Student: An arginine lies beside a patch of isoleucines on the strands of our target, the putative type IV secretion system lipoprotein VirB7 from Prevotellaceae.

The target sequence is: MKKITFLYTVIILLLTSCNSKKVYDKYSHTPISGWEKNDTLFFEVPKLADKGTYRPKLGLRINGAYPFMGLSLIVEQIIIPGDRTYIDTLNCNLIDKNGTAQGQGISYYQYNFPLHPIELQQGDSIVVRVRHDMKREILPGISDIGIQYTKH

The starting nanobody, numbered sequentially along its chain, is: QVQLVESGGGLVQAGGSLRLSCAASGSDHDFIRMGWYRQAPGKQRELVAVIIDDVFTWYADSVEGRSTISSDNAKNTVYLQLSSLKPEDTAVYYCNALTYPSRSPGSFKTYWGQGTQVTVSS

Structure prediction before any mutation:
Amino acid sequence: MKKITFLYTVIILLLTSCNSKKVYDKYSHTPISGWEKNDTLFFEVPKLADKGTYRPKLGLRINGAYPFMGLSLIVEQIIIPGDRTYIDTLNCNLIDKNGTAQGQGISYYQYNFPLHPIELQQGDSIVVRVRHDMKREILPGISDIGIQYTKH
Amino acid sequence: QVQLVESGGGLVQAGGSLRLSCAASGSDHDFIRMGWYRQAPGKQRELVAVIIDDVFTWYADSVEGRSTISSDNAKNTVYLQLSSLKPEDTAVYYCNALTYPSRSPGSFKTYWGQGTQVTVSS
């Protein structure tokens, strides 16, 4: 009786765990000399196998050379073959007023920011473009930008 | 204001080739996606090919393997090379661009050319 109940609980937990599927996860380095405002990063999400609701996420790694408390990013998601394009200004709070980093890490800090969930069809491809929107033209201390797509 | 001007259409025999060109104007705009649509008589307009930032290309199944989209950023021009043309490729071909003013990167707009006729004789 208890063994059968435990088996059902394990099966239910496994089923709920399998509802989320990461279909894309890639990071891109920015130049050591600094990330230029007009230097757009590109991420090519291959044709999706399944339709559904996708939850994109932007990953950010900064190092100690980053001089600001916040970071403004422009994130563009272009869905092909349709005419859907989503443009988001992402305002990231990275370092608080006391100089304490809000990210995780020792040598650098990792942050994750959700992007707007989107409905996608089987066979859709996505191109993601990322650039900074800081007043400074050349932005030091950004180590990596990542894009992740998870199906829910 | 953005203007798109197509050229290179015409009459061609089946099995032949054509190169369509789309010249874009708008010096204060950033062009994000350039593409070609076509519309045959009595049919809905369909996407044929797309190029984004000279790195991503996409082709409809109907032209896969018979077409190449490319761009020349120095001339703000996008090309569609069509080969092994079939009578089914007969349509008006439209250039399309997704762009924004460089000073207002959040203001996306889609622009269309006037179209160029492609006629493939049997």
């Amino acid at each position: 009786m208890k063994k059968i109940t435990f088996l059902y609980t394990v099966i239910i937990l496994l089923l709920t765990s399998c509802n989320s599927k990461k279909v894309y996860d890639k990071y891109s380095h920015t130049p050591i000399s600094g990330w230029e405002k007009n230097d757009t990063l590109f991420f090519e999400v291959p044709k999706l196998a399944d339709k559904g609701t996708y939850r994109p996420k932007l990953g950010l790694r900064i190092n100690g050379a980053y001089p600001f408390m916040g970071l403004s990013l422009i994130v563009e998601q272009i869905i092909i073959p349709g005419d859907r394009t989503y443009i988001d200004t992402l305002n990231c709070n990275l370092i608080d007023k006391n100089g304490t980093a809000q990210g995780q890490g020792i040598s650098y800090y990792q942050y994750n920011f959700p992007l707007h969930p989107i409905e996608l069809q089987q066979g859709d491809s996505i191109v993601v473009r990322v650039r900074h929107d800081m007043k400074r033209e050349i932005l030091p201390g950004i180590s990596d930008i990542g894009i992740q797509y998870t199906k829910h | 204001q953005v203007q798109l001007v197509e050229s290179g259409g015409g009459l061609v025999q089946a099995g032949g080739s054509l190169r369509l060109s789309c010249a874009a104007s708008g010096s204060d705009h950033d062009f994000i996606r350039m593409g070609w649509y076509r519309q045959a008589p009595g049919k809905q307009r369909e996407l044929v090919a797309v190029i984004i930032d000279d790195v991503f290309t996409w082709y409809a199944d109907s032209v896969e393997g018979r077409s190449t989209i490319s761009s020349d950023n120095a001339k703000n021009t996008v090309y569609l090379q069509l080969s092994s043309l079939k009578p089914e490729d007969t349509a008006v071909y439209y250039c399309n661009a997704l762009t924004y003013p460089s000073r207002s990167p959040g203001s996306f707009k889609t622009y269309w050319g006037q179209g160029t006729q492609v006629t493939v004789s049997s």

Tutor: Bear in mind that every structure and binding effect here is a computed estimate, not a measurement.

Student: The binder's Gly106, in CDR3, only grazes target Ile87. Is predicted binding enhanced by G106L?

Tutor: Yes, enhanced, and this variant becomes the template for further swaps. Leucine rests against target Ile87 and Asp88, probably covering surface that glycine leaves exposed.

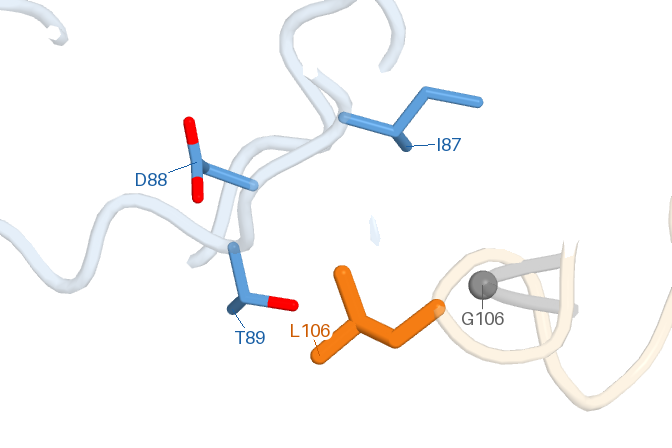
G106L, with the old residue gray, the new one orange, and target Ile87, Asp88 and Thr89 blue. Here and below, any dashes link polar atoms that lie close in one sampled model; the description keeps to bonds found in a majority of the models.

Student: Framework Trp58 lies against target Ile80 and Pro81. Is modelled binding diminished in the W58M variant?

Tutor: Yes, greatly, and no reliable pose emerges. Flexible methionine may be a poor substitute for a broad, rigid ring over this nonpolar patch.

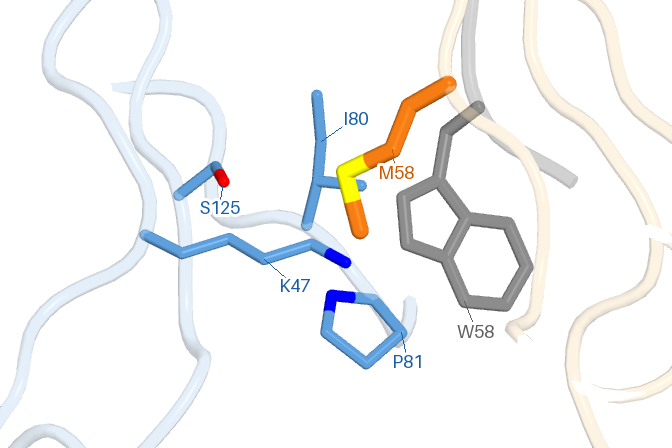
W58M near target Lys47, Ile80, Pro81 and Ser125.

Student: Phe56 in CDR2 touches target Glu44, Ile80, Ser125 and Val127. Does F56I make the predicted association less stable?

Tutor: Yes, much less. On the target, isoleucine keeps Glu44 and Val127 and reaches Phe42, but loses Ile80 and Ser125. CDR3 contacts shift too, and a new salt bridge from binder Asp61 to target Lys47 does not compensate. The ring seems to span this surface better.

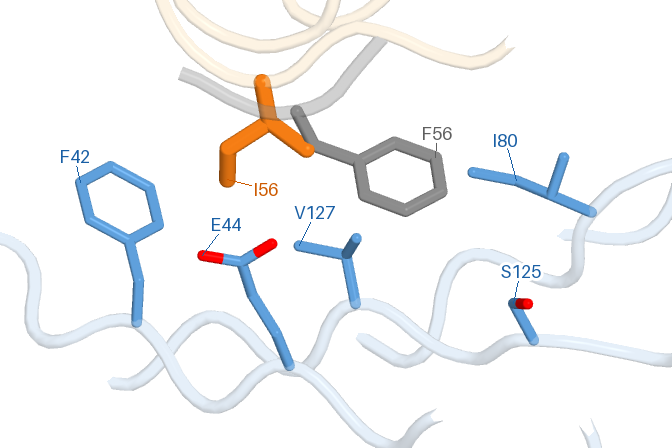
F56I among target Phe42, Glu44, Ile80, Ser125 and Val127.

Student: Ile32 in CDR1 meets target Ile78 and Arg129. Suppose someone swaps in I32L. Is that an expected upgrade for binding?

Tutor: No, a downgrade. Leucine keeps the same partners, but binder Tyr100 loses its hydrogen bond to target Glu76. Perhaps the different branching nudges the neighboring loop.

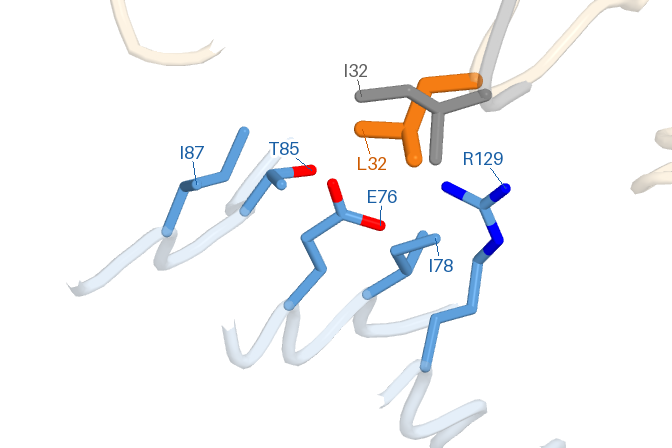
I32L with target Glu76, Ile78, Thr85, Ile87 and Arg129.

Student: Asp30 in CDR1 forms a salt bridge with target Arg131. Does D30G raise, lower or preserve computed binding?

Tutor: It lowers it. Glycine makes no lasting contact, and binder Leu106 slips off target Asp88. Losing the charge pair is the likely cost.

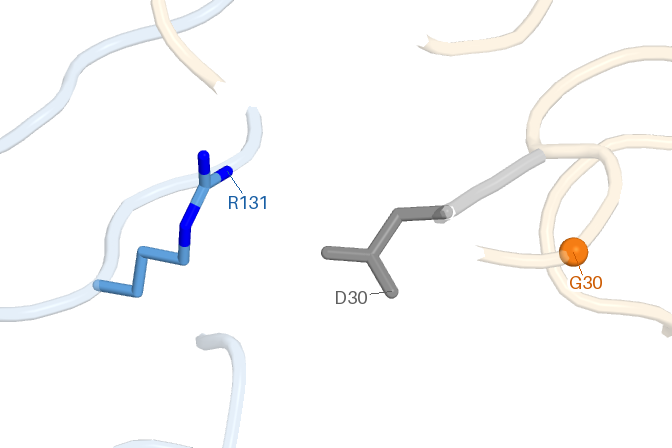
D30G beside target Arg131.

Student: Val55 in CDR2 just brushes target Glu44. Does V55P enhance predicted binding?

Tutor: No, it is sharply diminished, with no convincing placement of the binder. So light a contact hardly explains that; proline may distort the turn next to binder Phe56.

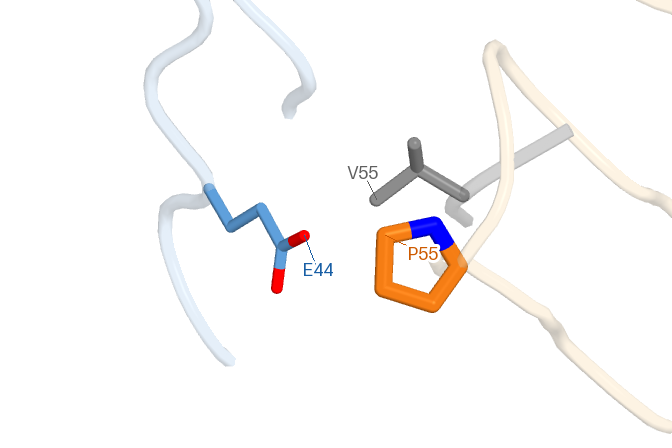
V55P beside target Glu44.

Student: Arg33 in CDR1 makes a salt bridge to target Asp83. Is expected binding diminished in the R33F variant?

Tutor: Yes, severely, and the complex has no dependable arrangement. Phenylalanine offers neither charge nor side-chain hydrogen bonds, which probably suits this acidic target loop poorly.

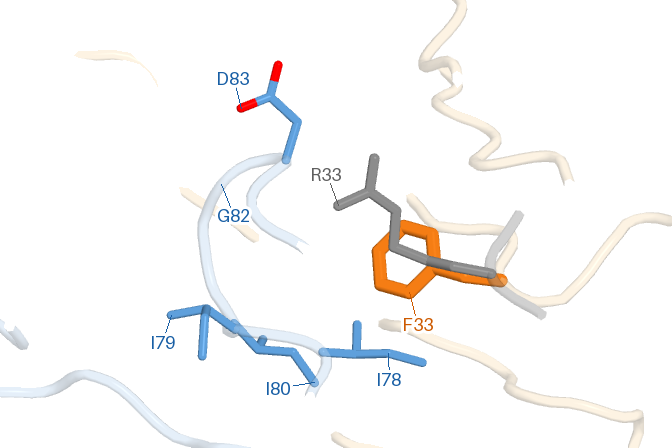
R33F near target Ile78, Ile80, Gly82 and Asp83.

Student: Pro105 in CDR3 sits against target Ile74. Does P105Y make the modelled association less stable?

Tutor: Yes, less stable. Tyrosine finds no steady partner, and binder Leu106 leaves target Ile87 and Asp88. Proline may shape the loop so that its neighbor can reach them.

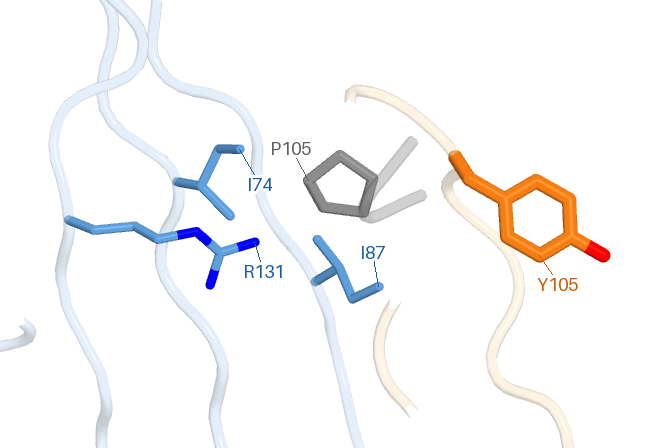
P105Y with target Ile74, Ile87 and Arg131.

Student: Back at binder Arg33, paired with target Asp83, would R33H be a predicted upgrade?

Tutor: No, a large downgrade, without a trustworthy pose. Histidine is polar, but shorter and mostly neutral, so arginine's reach and charge both plausibly matter.

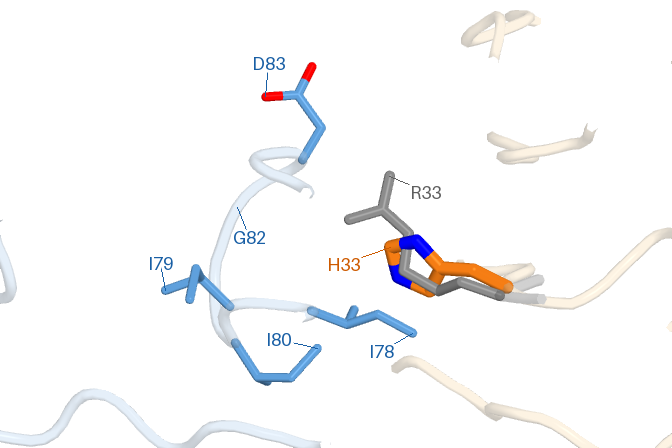
R33H near target Ile78, Ile80, Gly82 and Asp83.

Student: Ser104 in CDR3 has no consistent target contact. Does S104N raise, lower or preserve predicted binding?

Tutor: It raises it, so the template now carries S104N alongside G106L. Asparagine has no steady partner either, but hydrogen bonds appear from binder Tyr100 to target Arg129 and from the backbone of binder Ser102 to target Arg131. The benefit may come indirectly, through loop shape.

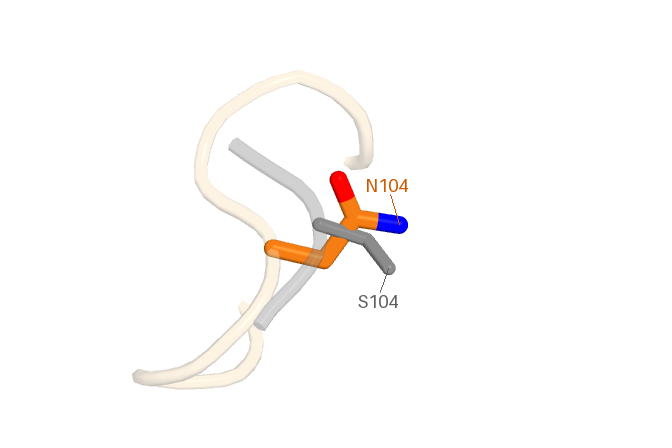
S104N, with no target residue close enough to draw.

Student: Ile52 in CDR2 nestles among target Ile78, Ile80 and Val127. Is computed binding enhanced by I52W?

Tutor: No, greatly diminished, and the binder's position becomes uncertain. Tryptophan is probably too bulky for a space that isoleucine already fills.

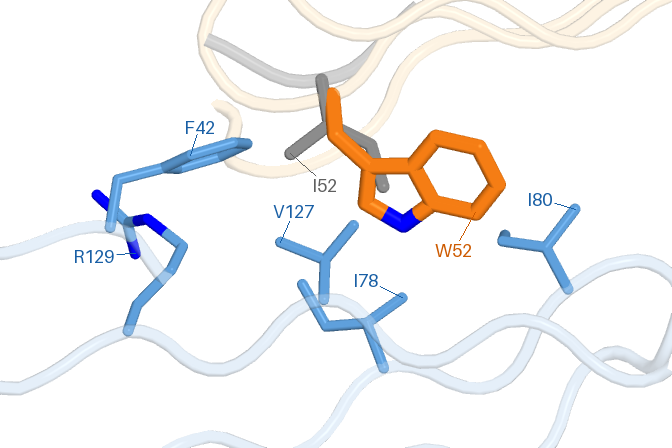
I52W laid onto the template's pose, with target Phe42, Ile78, Ile80, Val127 and Arg129.

Student: Tyr100 in CDR3 hydrogen-bonds to target Glu76 and Arg129, and leans on Glu76 and Ile87. Is predicted binding diminished in the Y100F variant?

Tutor: Yes, greatly. Those bonds vanish, and the ring lies against target Arg131 instead. Binder Ser102 loses its hydrogen bond, while binder Arg33 and Leu106 change partners. The hydroxyl apparently anchors the ring between opposite charges.

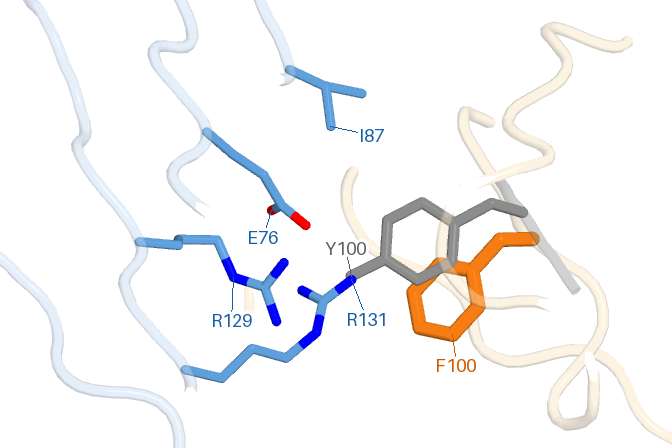
Y100F among target Glu76, Ile87, Arg129 and Arg131.

Student: The template's Pro105 still touches target Ile74. Does P105W make the computed association less stable?

Tutor: Yes, stability falls. Tryptophan touches target Ile74 and Ile87, but binder Leu106 loses Ile87, and the hydrogen bonds that accompany S104N disappear. The large ring may displace its neighbor.

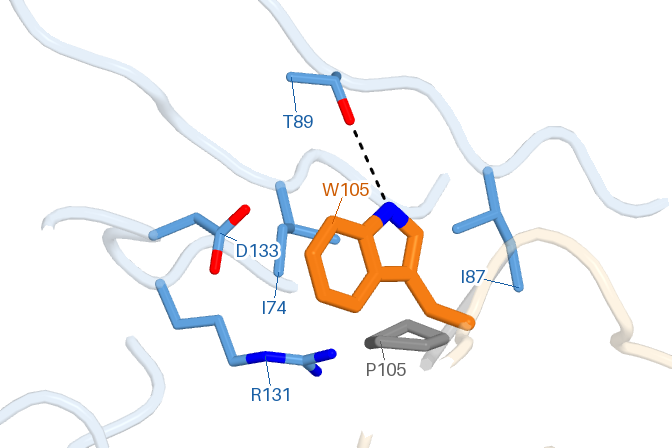
P105W with target Ile74, Ile87, Thr89, Arg131 and Asp133.

Student: Suppose D30F replaces the binder aspartate that pairs with target Arg131. Is that an upgrade for modelled binding?

Tutor: No, a steep downgrade. Phenylalanine holds no steady contact, and binder Tyr100 and Ser102 lose their bonds to the target arginines, although binder Ile32 gains target Ile78. As with glycine, the missing charge probably hurts, and bulk may add to the cost.

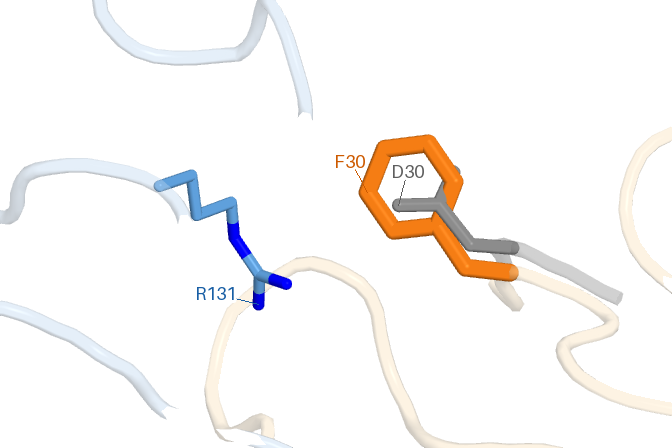
D30F beside target Arg131.

Student: P105A puts a small side chain where the binder's proline meets target Ile74. Does it raise, lower or preserve expected binding?

Tutor: It lowers it. Alanine loses that contact, binder Leu106 leaves target Ile87, and the same bonds to the arginines go, though binder Phe108 gains target Glu76. Since small and large replacements both fare worse, proline's constrained backbone is probably what counts.

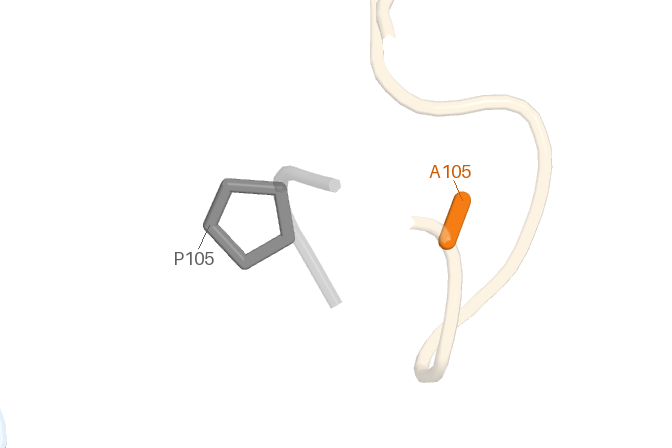
P105A, with the old binder laid onto the new pose and no target residue close enough to draw.

Student: Which design comes out best overall?

Tutor: The template with G106L and S104N. It is predicted to bind far better than the starting nanobody, and its interface is modelled with confidence.

Its sequence is: QVQLVESGGGLVQAGGSLRLSCAASGSDHDFIRMGWYRQAPGKQRELVAVIIDDVFTWYADSVEGRSTISSDNAKNTVYLQLSSLKPEDTAVYYCNALTYPSRNPLSFKTYWGQGTQVTVSS

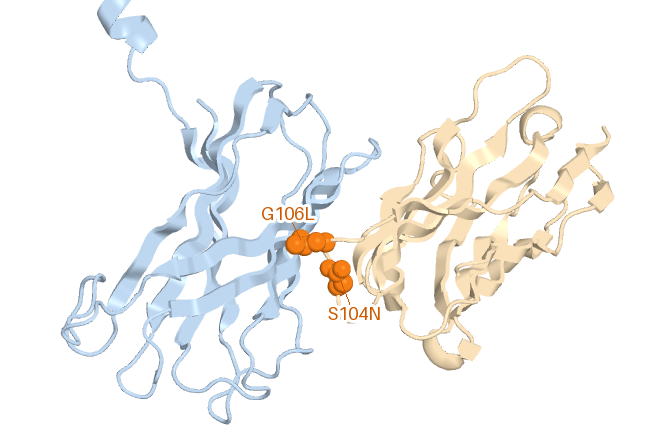
The final complex, with the target pale blue, the binder pale orange, and binder Asn104 and Leu106 as orange spheres.

Student: So what does this target want from a binder?

Tutor: The predictions favor closely fitted nonpolar side chains over target Ile78, Ile80, Pro81 and Val127: isoleucine at binder positions 32 and 52, and the aromatic rings of Phe56 and Trp58. Binder Leu106 extends that cover to target Ile87.

Around this patch, they favor complementary polar groups. Binder Asp30 pairs with target Arg131, binder Asp53 (never varied) with target Arg129, and the hydroxyl of binder Tyr100 with target Glu76 and Arg129. Binder Arg33 reaches the target loop, at Asp83 earlier and at the Gly82 backbone in the final design.

They also favor Asn104 and Pro105 in the binder, probably for shaping CDR3. They argue against bulk at binder position 52, proline at 55, and removing those charges, rings or the hydroxyl, even when a swap looks conservative.